The target, an MmcQ-like protein from Pseudomonadota: MTPRQAELLCAGWPGVTMDVKWGHELVFSVGGKMFLVMPMEGGRLAFKVPDERFLELSDQPGIIAAPYLARARWVSVVEPQRFATRELHEHIHTAYGLVRARLTKKLQRELGEWPLPEEKRK

The starting design, a 91-residue minibinder: SNAEKHQEVVDLAMLLQVLLQEFENDSEPAKQFQEFLDILEQKATVEEVKEAVKEWAEETGITLDAFLDFFKRNGAEDIYDILKKFKEFLQ

A model of the two together, with the target as the first chain:
């Protein structure tokens, strides 16, 4: 998955902002809280996963627990080429939902319905 | 190399931001730490980060040690450990 593909995927989701931080990291946030981070040059990507999937995902070849973030349930996909693009899209969509769910209820209502209607998930 | 040193700072700052968003503390010191991290996000080199830390302390009176004390007292051991590594790396 490329940075451009990640941008196109996330740009339509309510409340998403995309920023370059620290000079070279592309950071996707909802409500000011990060859910996906990747180098601008591409390669690895890191995101939050559900509690119940963390051990399964972090044990897969090409995925590790994000260093120091195991308690926060973040993984790093260090070899994204091992995975179908659609599979990575589903993980990123889930990460958005997990981080969005921790925002205030007021902000969640302002962002609209969740899960997104299927035609908006492209 | 300088690029490798900057990446270590980036990794530590990113960890601090993720851990802070999970901490869910609305106290004034936690808000000030978020503002501090927001400033650091704009810096592209280790030298710029070092200068930003110095300027923050001069403008606010709040040092990295003050943040370390806050997180230690509030049981935020993960944030404390990473912030300590961040401080040591910038020396």
């Amino acid at each position: 998955m490329t940075p451009r593909q990640a941008e196109l995927l996330c740009a339509g989701w309510p409340g998403v902002t995309m920023d370059v931080k620290w000079g070279h990291e592309l950071v996707f946030s909802v409500g000011g809280k990060m859910f996906l981070v990747m180098p601008m040059e591409g390669g690895r990507l890191a995101f939050k996963v559900p509690d119940e999937r963390f051990l399964e995902l972090s044990d897969q070849p090409g995925i590790i627990a994000a260093p120091y973030l195991a308690r926060a349930r973040w993984v790093s996909v260090v070899e994204p080429q091992r995975f179908a693009t659609r599979e990575l899209h589903e993980h990123i969509h889930t990460a958005y939902g997990l981080v969005r769910a921790r925002l205030t209820k007021k902000l969640q209502r302002e962002l609209g319905e969740w899960p997104l209607p299927e035609e908006k998930r492209k | 190399s300088n690029a490798e040193k900057h990446q270590e700072v980036v990794d530590l700052a990113m960890l601090l931001q993720v851990l802070l968003q999970e901490f869910e503390n609305d106290s004034e010191p936690a808000k000030q730490f978020q503002e501090f991290l927001d400033i650091l996000e704009q810096k592209a080199t280790v030298e710029e980060v070092k200068e930003a830390v110095k300027e923050w302390a001069e403008e606010t009176g709040i040092t990295l040690d003050a943040f370390l004390d806050f997180f230690k007292r509030n049981g935020a051991e993960d944030i404390y450990d990473i912030l300590k590594k961040f401080k040591e790396f910038l020396q």

The binder's first helix lies across a largely hydrophobic patch formed by target W22, M34, V37, Y68, L69 and W74. Binder helices 2 and 5 add contacts, and acidic side chains pair with target K21, K48, R71 and R102. All structures and binding effects here are computed, not measured. Each mutant is compared with the baseline, the best design so far.

Problem: Suppose the binder carries E24V. Is it a poorer binder?

Solution: No, it is predicted to be about as good, so the baseline stands. This loop glutamate forms a salt bridge with target R102, while valine makes no lasting contact. The bridge seems dispensable, perhaps because binder E22 also pairs with R102.

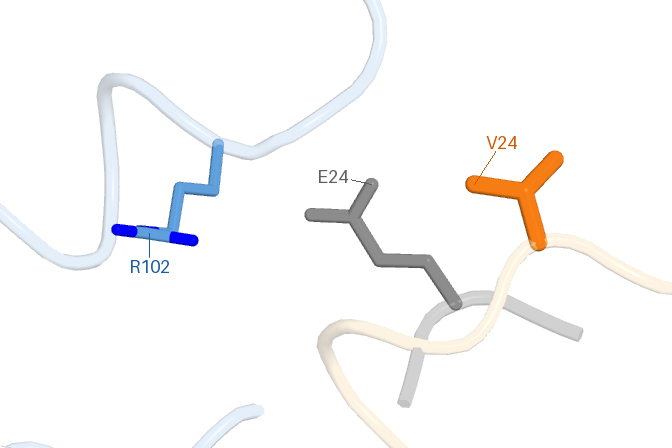
E24V near target R102, with the old side chain gray, the new one orange and the target blue. Throughout, dashed lines are the polar contacts of just the one model drawn; the discussion ignores those that don't recur across predictions.

Problem: Is K43L better, worse or the same as the baseline?

Solution: Worse, by prediction. Both side chains only graze target W22 and G23 from a loop, so local contacts do not explain it. Elsewhere, binder D11 and M14 gain contacts, but the binder loses its hold on target H24 and its E24 salt bridge.

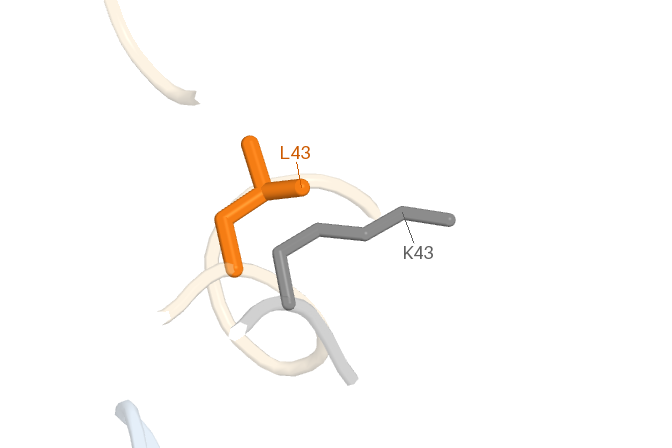
The K43L change in close-up.

Problem: Does M14V damage binding?

Solution: It doesn't; predicted binding is stable, and methionine stays. In helix 1, methionine rests against target W22 and V37. The shorter valine reaches only W22, apparently at little cost.

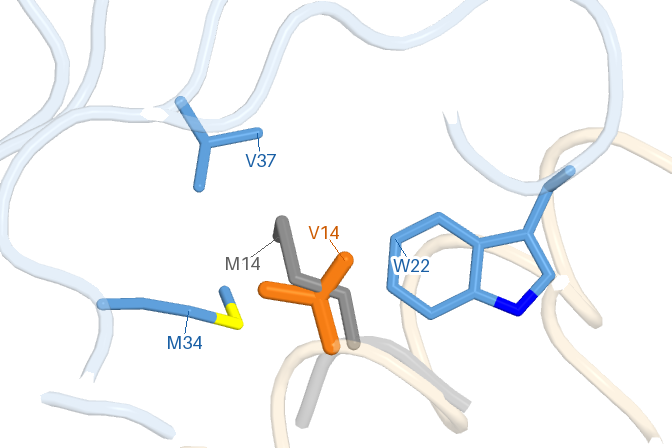
M14V with target W22, M34 and V37.

Problem: What happens to binding with V18W?

Solution: Predicted binding decreases. This helix 1 valine nestles against target L69 and W74. Tryptophan trades W74 for target A72, and binder L15 loses target L69 as contacts shift along the helix. The ring may be too bulky here.

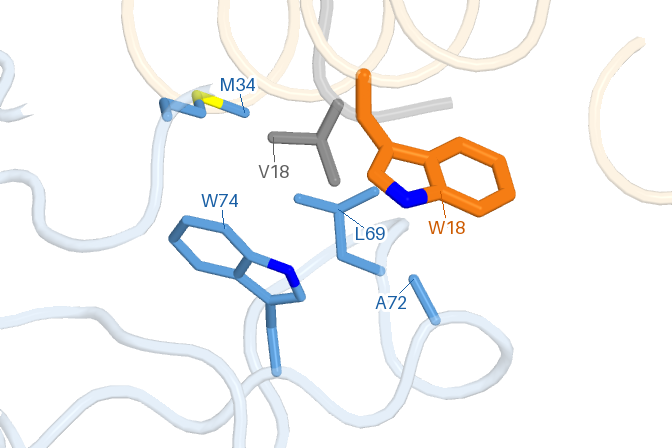
V18W with target M34, L69, A72 and W74.

Problem: Would D78E make this a poorer binder?

Solution: No, it is modelled as about equally good, and is not kept. Either acid, on helix 5, lies against target R71 and forms a salt bridge with it. Flexible partners can probably absorb the extra length.

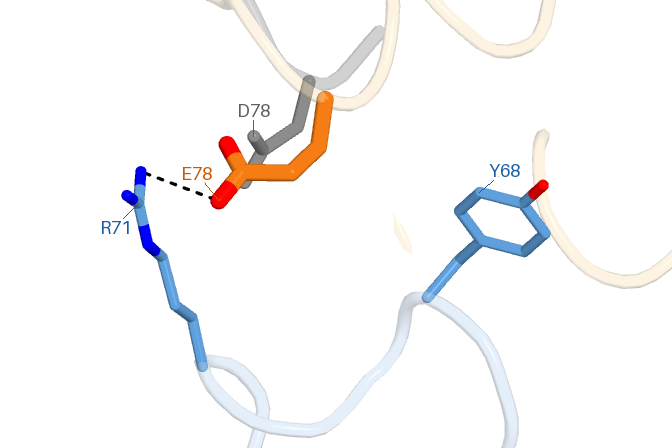
D78E with target Y68 and R71.

Problem: How does M14H compare with the baseline?

Solution: It is predicted to be worse. Histidine keeps target V37 and picks up E25 and M34, but leaves W22. Since the tolerated valine retains W22, a nonpolar contact with that ring may be what binder position 14 needs.

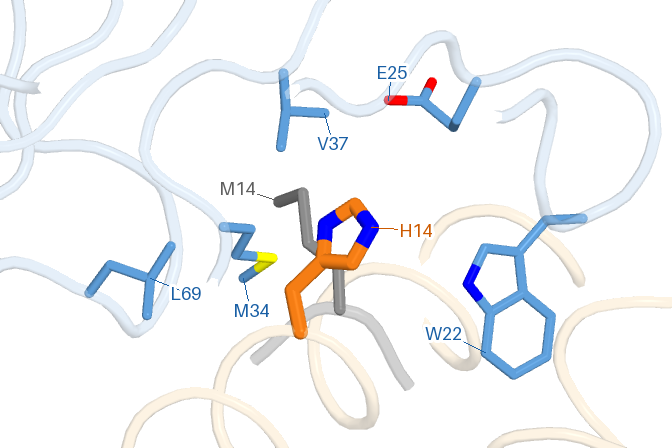
M14H with target W22, E25, M34, V37 and L69.

Problem: Does A44Q harm binding?

Solution: It doesn't; computed binding holds steady, and alanine stays. The loop alanine only brushes target W22 and G23. Glutamine settles against G23, but a glycine offers little surface to bury, which may limit the benefit.

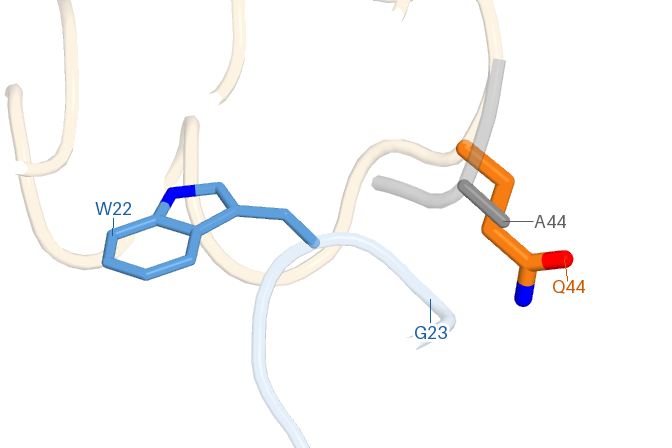
A44Q with target W22 and G23.

Problem: If K43F is introduced, what happens?

Solution: Modelled binding decreases. Like lysine, phenylalanine hardly meets target W22 and G23. As with leucine, binder D11 gains contacts while those with target H24 and the bridge from binder E24 disappear. A hydrophobic residue here may indirectly shift how the binder sits.

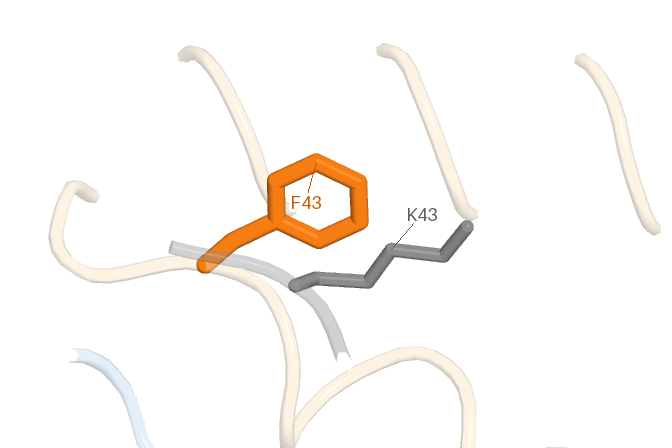
The K43F change in close-up.

Problem: Suppose A44N is present. Does the design become a poorer binder?

Solution: No, it is predicted to do about as well, leaving the baseline unchanged. Asparagine turns alanine's glancing contact into a hydrogen bond with the backbone of target G23, while binder V10 loses target H24. The new bond may merely replace one with water.

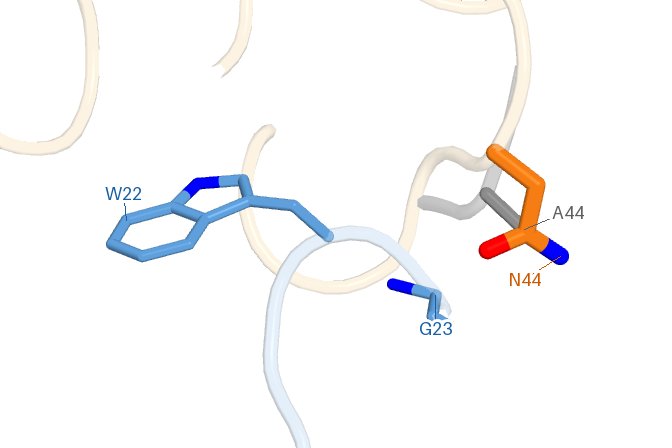
A44N with target W22 and G23.

Problem: Is A13L better, worse or the same?

Solution: Better, by prediction, and it joins the baseline. Both residues touch target W22 from helix 1, but leucine probably covers more of the indole ring. Elsewhere, target Y68 gains a contact with binder D81 and loses one with binder L15.

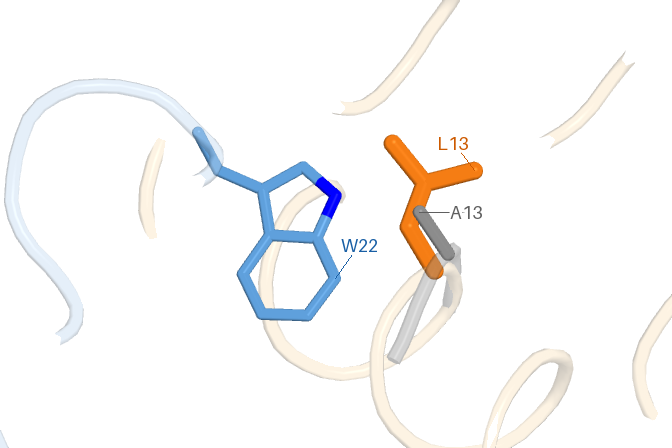
A13L with target W22.

Problem: Does E77G damage binding?

Solution: It doesn't; expected binding is stable, and glutamate is retained. Neither residue engages the target consistently from this helix 5 position, so there seems little to lose at the interface.

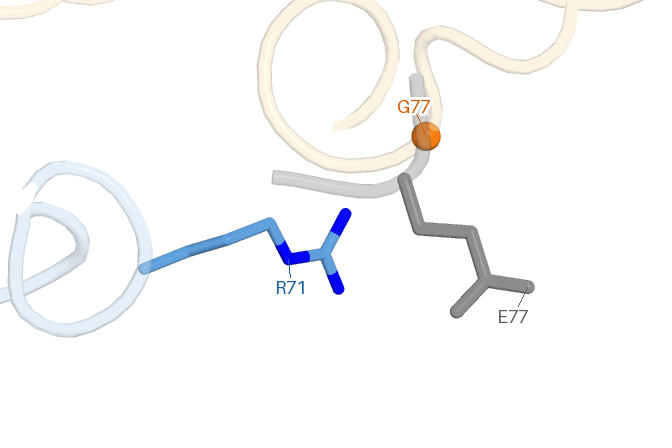
E77G with target R71.

Problem: What does E41L do to binding?

Solution: Predicted binding falls sharply. The helix 2 glutamate lies against target K21 and W22, forms a salt bridge with K21 and shares a backbone hydrogen bond with W22. Leucine keeps only a hydrogen bond from its backbone to W22, and helix 1 contacts around that ring rearrange. Losing the charge pair is a likely cause.

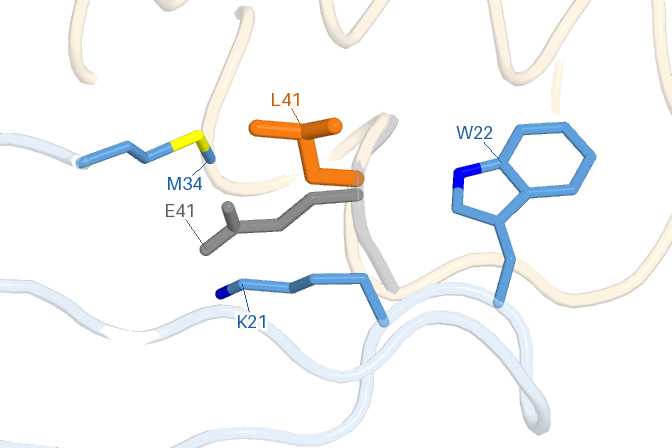
E41L with target K21, W22 and M34.

Problem: Would E41F make a poorer binder?

Solution: Yes, a far poorer one in the model. Phenylalanine still touches target K21 and W22 and adds M34, but has neither the salt bridge nor the backbone bond. Both replacements remove the charge, suggesting that nonpolar contact cannot stand in for it.

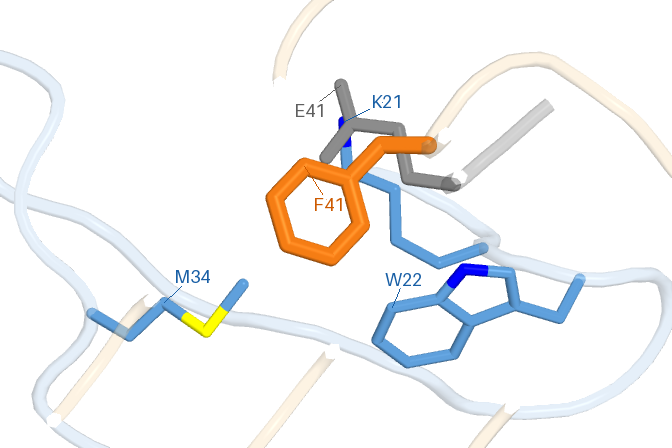
E41F with target K21, W22 and M34.

Problem: Is the I82L mutant better, worse or the same?

Solution: About the same, as computed, so it is not adopted. On helix 5, leucine meets target Y68 just as the equally sized isoleucine does. Binder H6 loses its hydrogen bond to the backbone of target W22 with no evident penalty.

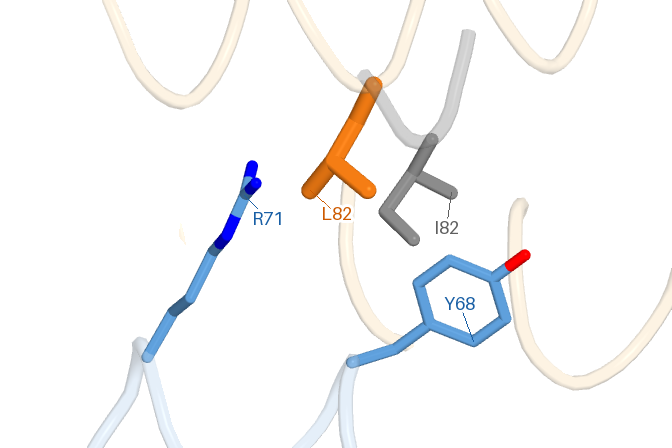
I82L with target Y68 and R71.

Problem: Does I82V hurt binding?

Solution: It doesn't; predicted binding improves, and the change joins A13L in the baseline. Valine keeps the contact with target Y68, binder D78 now touches that ring too, and binder M14 reaches target W74. The smaller side chain may let the surfaces settle closer.

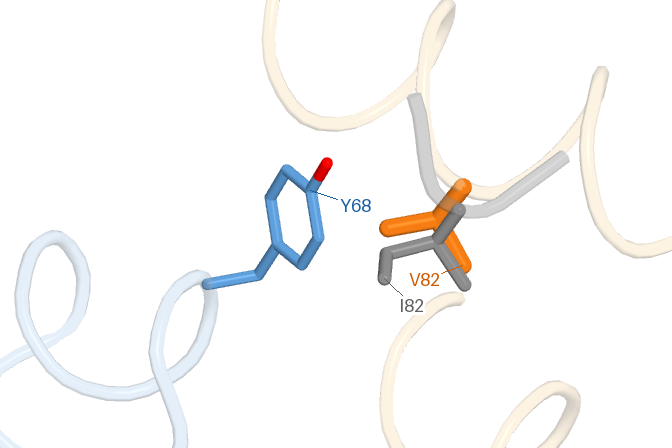
I82V with target Y68.

Problem: What happens to binding with L15A?

Solution: Predicted binding increases greatly, and the change is kept. Alanine, like leucine in the current baseline, touches target Y68 and L69 from helix 1. Binder D11 now meets target P67 and Y68, and binder L12 also reaches Y68. Removing bulk plausibly draws the helix toward this target loop. That appears to outweigh the losses: binder Q7's hydrogen bond to target H24, binder E22's salt bridge to target R102 and binder D78's contact with target Y68.

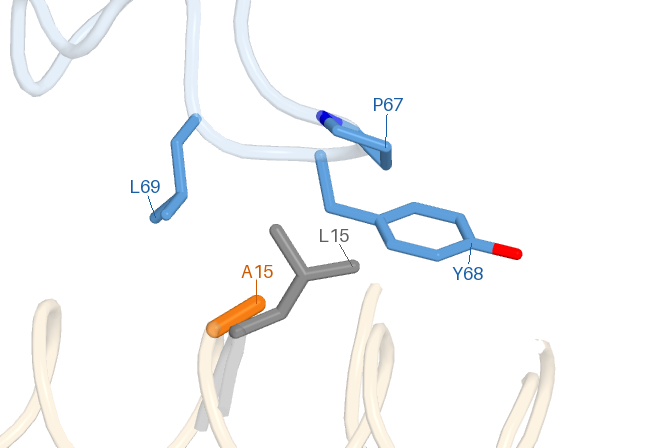
L15A with target P67, Y68 and L69.

The best design carries A13L, L15A and I82V, and is predicted to bind far better than the start, with a confidently modelled interface: SNAEKHQEVVDLLMALQVLLQEFENDSEPAKQFQEFLDILEQKATVEEVKEAVKEWAEETGITLDAFLDFFKRNGAEDIYDVLKKFKEFLQ

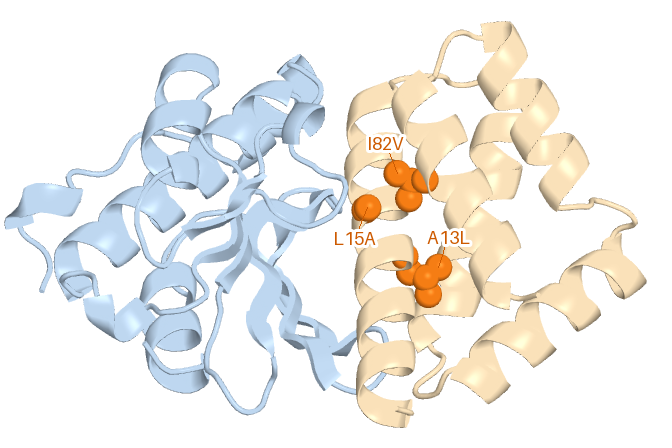
The final complex, with the target pale blue, the binder pale orange and side chains that differ from the start as orange spheres.

The predictions favor a binder whose first helix matches the target's hydrophobic patch in size as well as chemistry. Against target W22, they prefer leucine to alanine at binder position 13, and methionine or valine to histidine at 14. Around target Y68 and L69, smaller side chains do better: alanine at binder position 15, valine at 82, and valine rather than tryptophan at 18.

Among the charges tested, binder E41 matters most, probably through its pairing with target K21. Either acid serves at binder position 78, opposite target R71, and the salt bridge from binder E24 appears optional. Extra contacts from binder position 44 bring no predicted gain. Hydrophobic replacements are best avoided at binder E41, and also at K43, even though that lysine scarcely reaches the target.